Designing a small binder for a Marinobacter porin domain

A phenylalanine sits at the very end of our target's chain, its aromatic ring next to the terminal carboxylate. It closes a strand in which polar and hydrophobic residues largely alternate. The target is a porin domain-containing protein from Marinobacter, and the sequence may represent only one domain of it.

The target sequence: MSFASAALIQEVGYDTGVKDDSAIGYAIFGAAKFQATDALSIQGNVNYTDGANGYLWRSGTNYYGEDAYVNGDSVETIVGYSANLGATIKIGPGSLSAVYGMATMDWDDAAADGLSVGDKHERNTNAFLTYKWVPVKSVTLGVEYGRYEVKKVDGDEGDANRLMFAAQYNF

The starting design, an 83-residue minibinder: GTLMIMIETWYFDDYTITRVTVHDEDEGKTSILTLQSEDIEDVDVEFDKDDDGDLVISVTITASDGSSASMTFFVKADADEFL

In silico complex, binder last:
């Protein structure tokens, strides 16, 4: 079984030329991979963030994880967390992977401070089914189905289904 | 170097969007074409070899108004280490 961890620190702030403020954001990451058989692996990761929500799983792809808000003149950071779990199995000339995961942001402090947060993204949930293979040296092909769900703080929900074909050539 | 071609079809409640992305790592260039899927009549992707044995990848998109766009990528079979 393999394990990985990482952490980062960043500064989050604003500057209008008249007023400014900043705060410290951070993220803590943990991942594991288990080779259950020669053909089957299981993997997952978790991320805990405070003022670093760009690092939540799939932030910037189908939603944006905001780092902070302004309360009066002060920058206040937003807590988030994400987790995903997947499995990959060798089938035929390639591999089939299934992944499920979520990311969430805690808007409670912002709401208590008087911000209108109902339209903010609270939870992003994704599922993927991917088949990849290498028909010839240096060419990787892939087909993927993705399900995307976003829930707002007010309970409003959106979803999409995505079908993707990809080809990559390394030279 | 890396060349990537990605074709996505996104299914929403009221509409469908197709997006074609081509990323060329060596030039640091990404080209993106996004259309409502009902405006697309055909998407064709071919892998072939030219007379010198070099790999050729062609992507052709034909729109409902009869217009088309195609992109052709030539990959040299340079140095035996690549193949």
């Amino acid at each position: 079984m393999s394990f990985a961890s990482a952490a980062l620190i960043q500064e989050v702030g604003y500057d209008t030329g008249v007023k400014d403020d900043s705060a410290i954001g951070y993220a803590i990451f943990g991942a594991a991979k288990f080779q259950a058989t020669d053909a089957l692996s299981i993997q997952g990761n978790v991320n805990y963030t405070d003022g670093a929500n760009g690092y939540l799983w799939r932030s910037g792809t189908n939603y944006y994880g905001e780092d902070a808000y302004v309360n009066g003149d002060s920058v206040e950071t937003i807590v988030g967390y994400s987790a995903n779990l997947g499995a990959t199995i060798k089938i035929g000339p390639g591999s089939l992977s299934a992944v499920y995961g979520m990311a969430t942001m805690d808007w409670d402090d912002a709401a208590a401070d008087g911000l209108s947060v109902g339209d903010k993204h609270e939870r992003n949930t994704n599922a993927f089914l991917t088949y990849k293979w290498v028909p010839v040296k240096s060419v990787t092909l892939g087909v993927e189905y993705g399900r995307y769900e976003v829930k707002k703080v007010d309970g409003d929900e959106g979803d999409a289904n995505r079908l993707m074909f990809a080809a990559q050539y390394n030279f | 170097g890396t060349l990537m071609i990605m074709i996505e079809t996104w299914y929403f409640d009221d509409y469908t969007i197709t997006r074609v992305t081509v990323h060329d790592e060596d030039e640091g260039k990404t080209s993106i074409l996004t259309l409502q899927s009902e405006d697309i009549e055909d998407v064709d992707v071919e892998f072939d070899k030219d007379d010198d044995g070099d790999l050729v990848i062609s992507v052709t998109i034909t729109a409902s108004d009869g217009s088309s766009a195609s992109m052709t990528f030539f990959v040299k079979a340079d140095a035996d280490e690549f193949l």

Every structure and binding effect here came from computation, with nothing measured at the bench. Each round altered the best design so far, the incumbent. At the outset, the binder could not be placed on the target with any confidence.

Round 1. The change was Ala77 to Gln, in a binder loop, and the predicted affinity held about steady. Glutamine offered a longer arm that could form hydrogen bonds, but the binder's placement was uncertain with either residue, so no contact could be assigned. The starting design remained the incumbent.

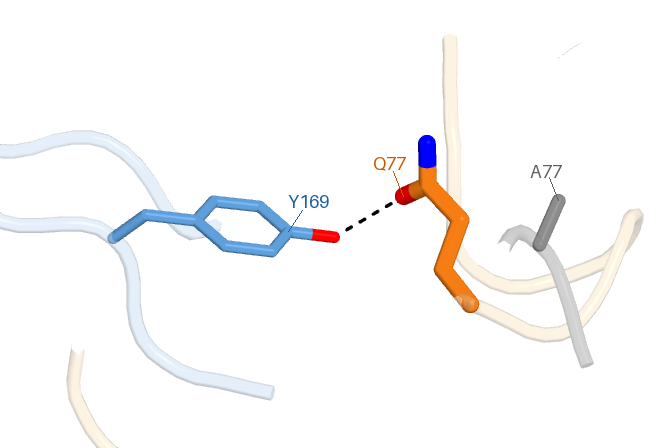
Ala77 to Gln near target Tyr169, with the old binder laid onto the new pose, the old side chain gray, the new one orange and target residues blue. Only one of the repeated predictions is pictured each time, with dashes for its possible hydrogen bonds; the text goes by what most predictions agree on, which may be fewer bonds.

Round 2. With Ile7 to Asp, in the binder's first strand, engagement was predicted to be impaired. There was still no reliable pose to inspect. Isoleucine is branched and suits strands, whereas aspartate is charged and suits them poorly, so the strand itself may have suffered. The change was dropped.

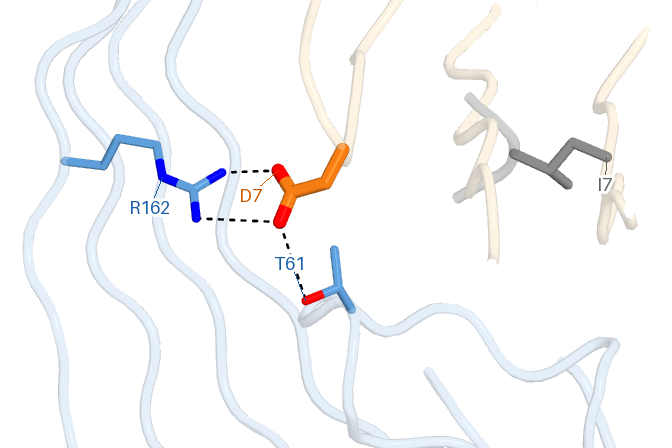
Ile7 to Asp with target Thr61 and Arg162, the old binder laid onto the new pose.

Round 3. The first strand took Leu3 to Lys and Glu8 to Lys together, and predicted binding strength seemed lower than the incumbent's. The pair removed a hydrophobic side chain and reversed a charge. With neither design settling on the target, contacts could not explain the decline, and neither change was kept.

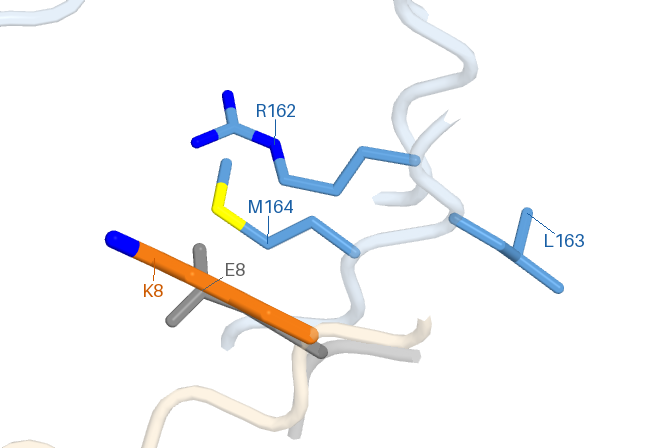
Glu8 to Lys with target Arg162, Leu163 and Met164.

Round 4. Applied to the incumbent, Tyr11 to Phe was roughly neutral for predicted binding. This kept the ring on the first strand and removed only its hydroxyl. The pose stayed unresolved, so we learned little about what that group could do, and tyrosine stayed.

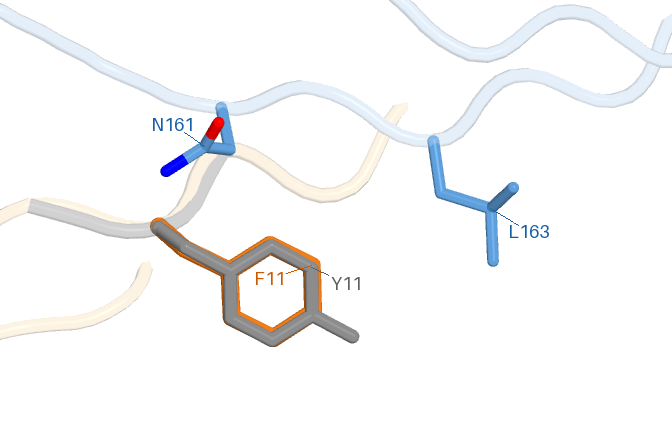
Tyr11 to Phe with target Asn161 and Leu163.

Round 5. For the variant combining Glu8 to Trp and Leu55 to Val, the computed affinity declined. A bulky ring replaced an acid in the binder's first strand, while a hydrophobic side chain shrank in its fifth. Again there was no trustworthy placement, and the two effects could not be separated. Both were discarded.

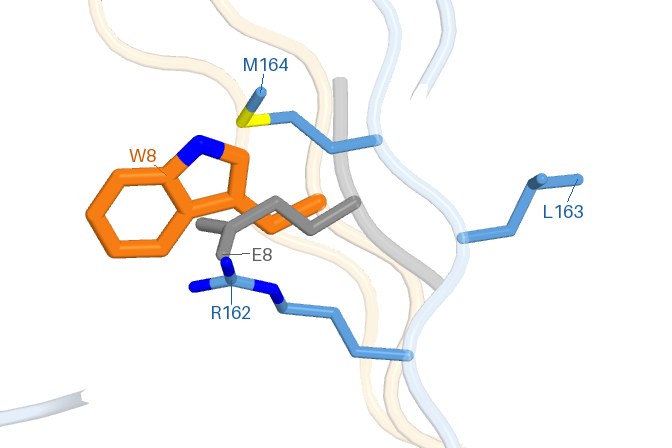
Glu8 to Trp with target Arg162, Leu163 and Met164.

Round 6. When the binder took on Phe82 to Tyr, in the loop at its tail, predicted engagement was greatly enhanced. A defined pose appeared, with Tyr82 resting against the target's Tyr169 and Phe171, and the binder's first strand hydrogen-bonded alongside the target's last. Those target rings offered a natural surface for a large side chain, although the contacts did not reveal why one added hydroxyl mattered so much. This became the incumbent.

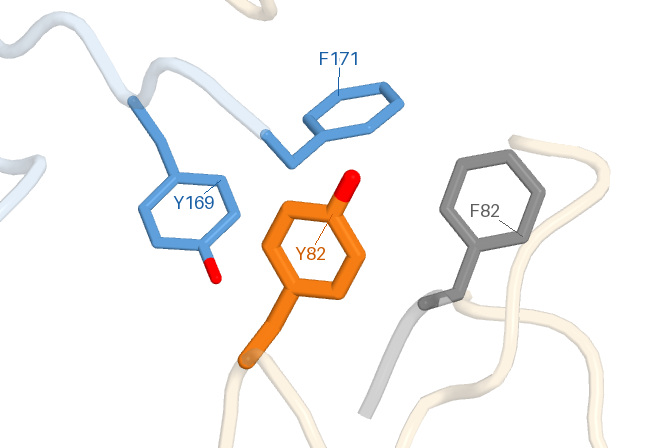
Phe82 to Tyr with target Tyr169 and Phe171, the old binder laid onto the new pose.

Round 7. With Leu3 to Phe and Tyr11 to Met, binding looked weaker in the prediction than for the incumbent. Both positions kept their backbone hydrogen bonds, to target Tyr169 and Asn161 respectively. Phe3 added contact with Tyr169 and Phe171, Met11 touched Arg162 as well as Asn161, and the binder's Ala77 reached Phe171. These gains did not explain the loss, and they showed that touching more of the target need not help. The pair was set aside.

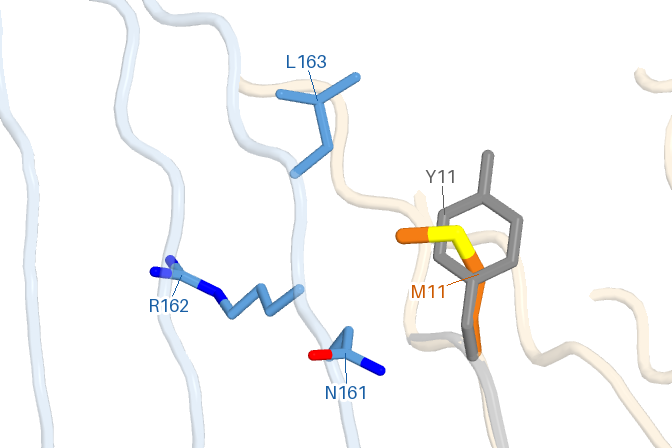
Tyr11 to Met with target Asn161, Arg162 and Leu163.

Round 8. On its own, Glu8 to Ser disfavored binding in the model. Glutamate had formed a salt bridge with target Arg162 and lain against Met164. Serine managed a hydrogen bond to the arginine but lost both the charge pairing and the methionine contact. The position therefore appeared to want length and negative charge together, a reading consistent with the earlier lysine and tryptophan variants. Glu8 stayed.

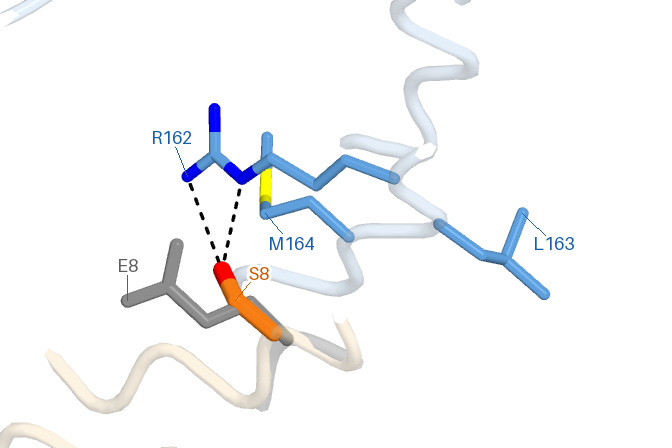
Glu8 to Ser with target Arg162, Leu163 and Met164.

Round 9. For the Glu81 to Gln variant, the predicted affinity was essentially unchanged. This binder loop residue had made no lasting contact with the target, and glutamine merely grazed Phe171. Its charge probably mattered little so far out on the margin, even right beside Tyr82. The incumbent stood.

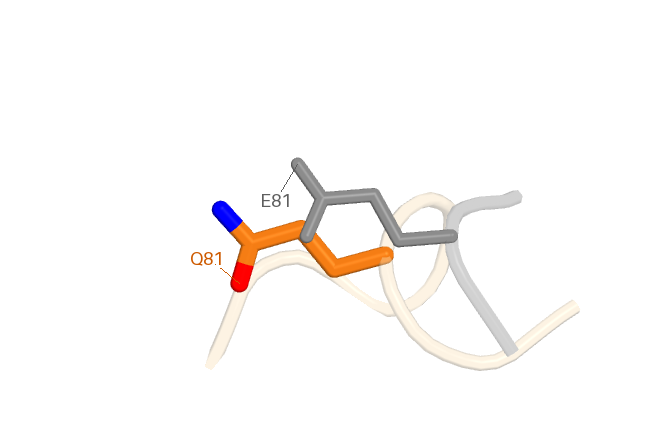
Glu81 to Gln, with no target residue close enough to be drawn.

Round 10. Once the binder carried Leu3 to Lys and Asp13 to Gln, its engagement was expected to be severely impaired. Lys3 kept the backbone bond to target Tyr169 and leaned on Phe171, while the binder's Val75 met Tyr169. In the loop, Gln13 removed a like-charge encounter with target Asp159 and only brushed that residue. Such relief ought to help, so a charged lysine beside the aromatic patch was the more plausible culprit, though it was never tested alone. Neither change survived.

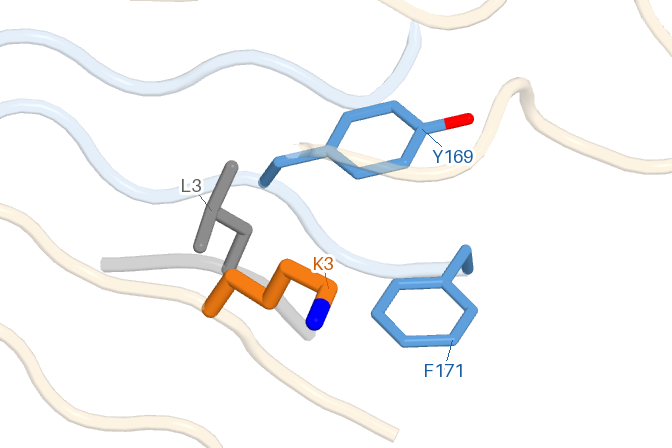
Leu3 to Lys with target Tyr169 and Phe171.

Round 11. After Ile5 to Val, the modelled binding strength fell far below the incumbent's. The backbone hydrogen bond with target Ala167 was present before and after, so the contacts gave no explanation. Valine also suits strands and is just one carbon smaller. Perhaps that carbon supported the packing that held the binder's strand in position. Isoleucine was retained.

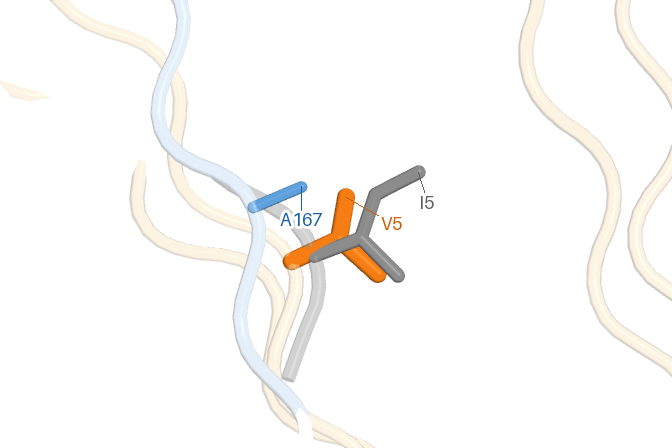
Ile5 to Val with target Ala167.

Round 12. Introduced into the incumbent, Thr2 to Leu strongly disfavored predicted binding. Threonine had nestled against target Gln168 and hydrogen-bonded to Asn170. Leucine kept the first contact but had no polar side-chain group for the second. Facing these amides, a small hydroxyl-bearing residue seemed a much better match than a hydrocarbon, and Thr2 stayed.

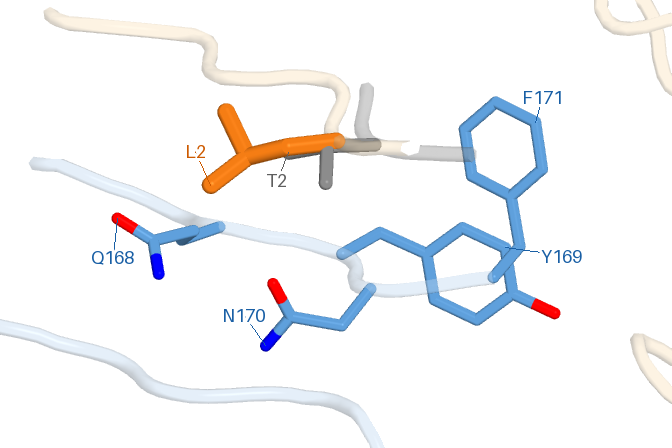
Thr2 to Leu with target Gln168, Tyr169, Asn170 and Phe171.

Round 13. For the variant with Met4 to Phe and Tyr82 to Ile, the predicted affinity improved. Met4 had only skimmed target Ala167 and Gln168, whereas Phe4 settled onto Ala166, whose tiny side chain plausibly left room for a ring. Ile82 kept the contacts with Tyr169 and Phe171, so that job required neither a ring nor a hydroxyl. The binder's Ala77 also came against Phe171. Neither change could claim the credit alone, and both went into the new incumbent.

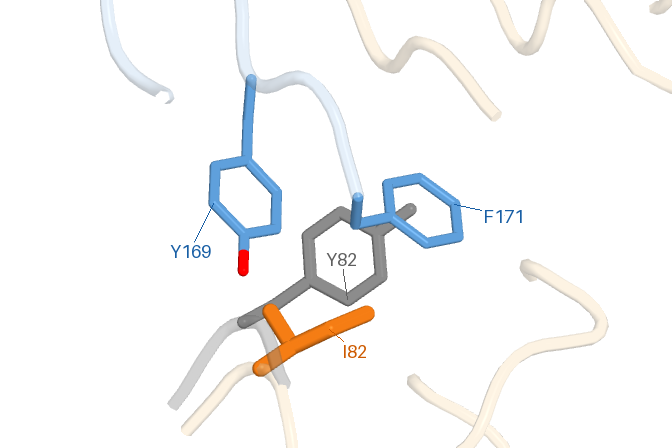
Tyr82 to Ile with target Tyr169 and Phe171.

Round 14. With Thr2 to Glu and Ile82 to Phe on board, engagement was predicted to be badly impaired. The binder no longer had a dependable pose, so neither Thr2's hold on target Gln168 and Asn170 nor Ile82's on the aromatic pair had a clear replacement. Phe82 had also been present in all the earlier unplaced designs, which cast suspicion on it, but Glu2 could have contributed. Both were rejected.

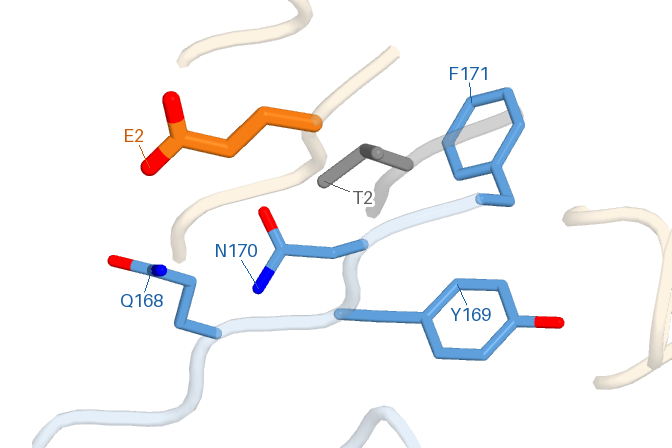
Thr2 to Glu with target Gln168, Tyr169, Asn170 and Phe171.

Round 15. For Thr2 to Glu paired with Ala77 to Gln, computed binding strength seemed much lower than the incumbent's. Glu2 lay against target Gln168 and hydrogen-bonded to it, but the bond to Asn170 was gone, as it had been with leucine. Gln77 gave up alanine's contact with Phe171, and Ile82 lost touch with that ring too. The blame could not be divided, but a loop change that had looked harmless in an unplaced binder now accompanied a loosened aromatic patch. The incumbent was kept.

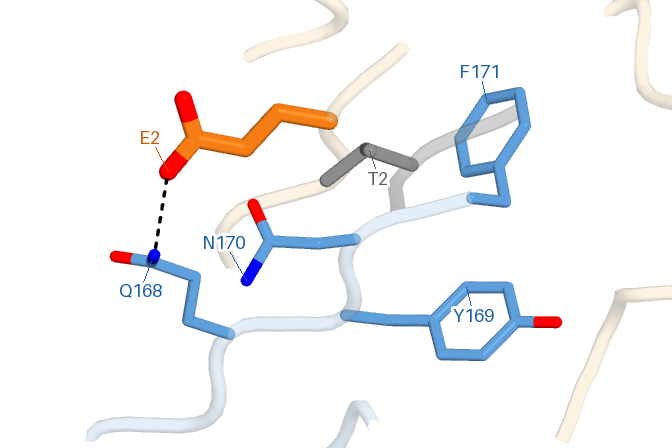
Thr2 to Glu with target Gln168, Tyr169, Asn170 and Phe171.

The best design overall came from round 13. It differed from the start by Met4 to Phe and Phe82 to Ile, the latter by way of tyrosine, and it had a confidently modelled interface and far better predicted binding.

Its sequence: GTLFIMIETWYFDDYTITRVTVHDEDEGKTSILTLQSEDIEDVDVEFDKDDDGDLVISVTITASDGSSASMTFFVKADADEIL

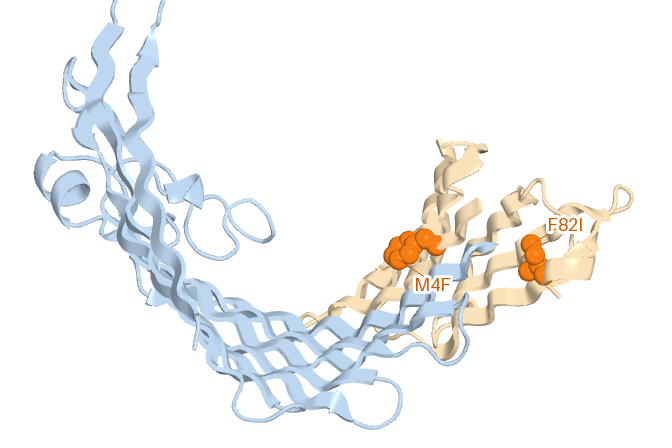
The final complex, with the target pale blue, the binder pale orange and side chains that differ from the start as orange spheres.

So what did this target want? The predictions favored a binder strand paired with its last strand. Binder residues 1, 3, 5, 7, 9 and 11 made backbone hydrogen bonds to target Phe171, Tyr169, Ala167, Phe165, Leu163 and Asn161, in that order. Those bonds alone were not enough: the favored designs kept Leu3, Ile7, Tyr11 and especially the full bulk of Ile5.

The side chains in between matched the target's chemistry. The predictions favored a small polar Thr2 at Gln168 and Asn170, and a long acidic Glu8 at Arg162 and Met164. Phe4 covered Ala166, though it was never tested alone. Three further binder residues supplied hydrophobic contact without ever being varied: Met6 at Met164 and Ala166, Trp10 at Tyr148, Ala160 and Arg162, and Phe12 at Ala160.

At the target's Tyr169 and Phe171, the predictions favored isoleucine or tyrosine at binder position 82, with a small Ala77 beside Phe171. They argued against losing the Asn170 hydrogen bond, giving up the salt bridge or trimming Ile5 and, less directly, against lysine at position 3 or phenylalanine at 82. Whether easing the repulsion between the binder's Asp13 and the target's Asp159 would help by itself remained open.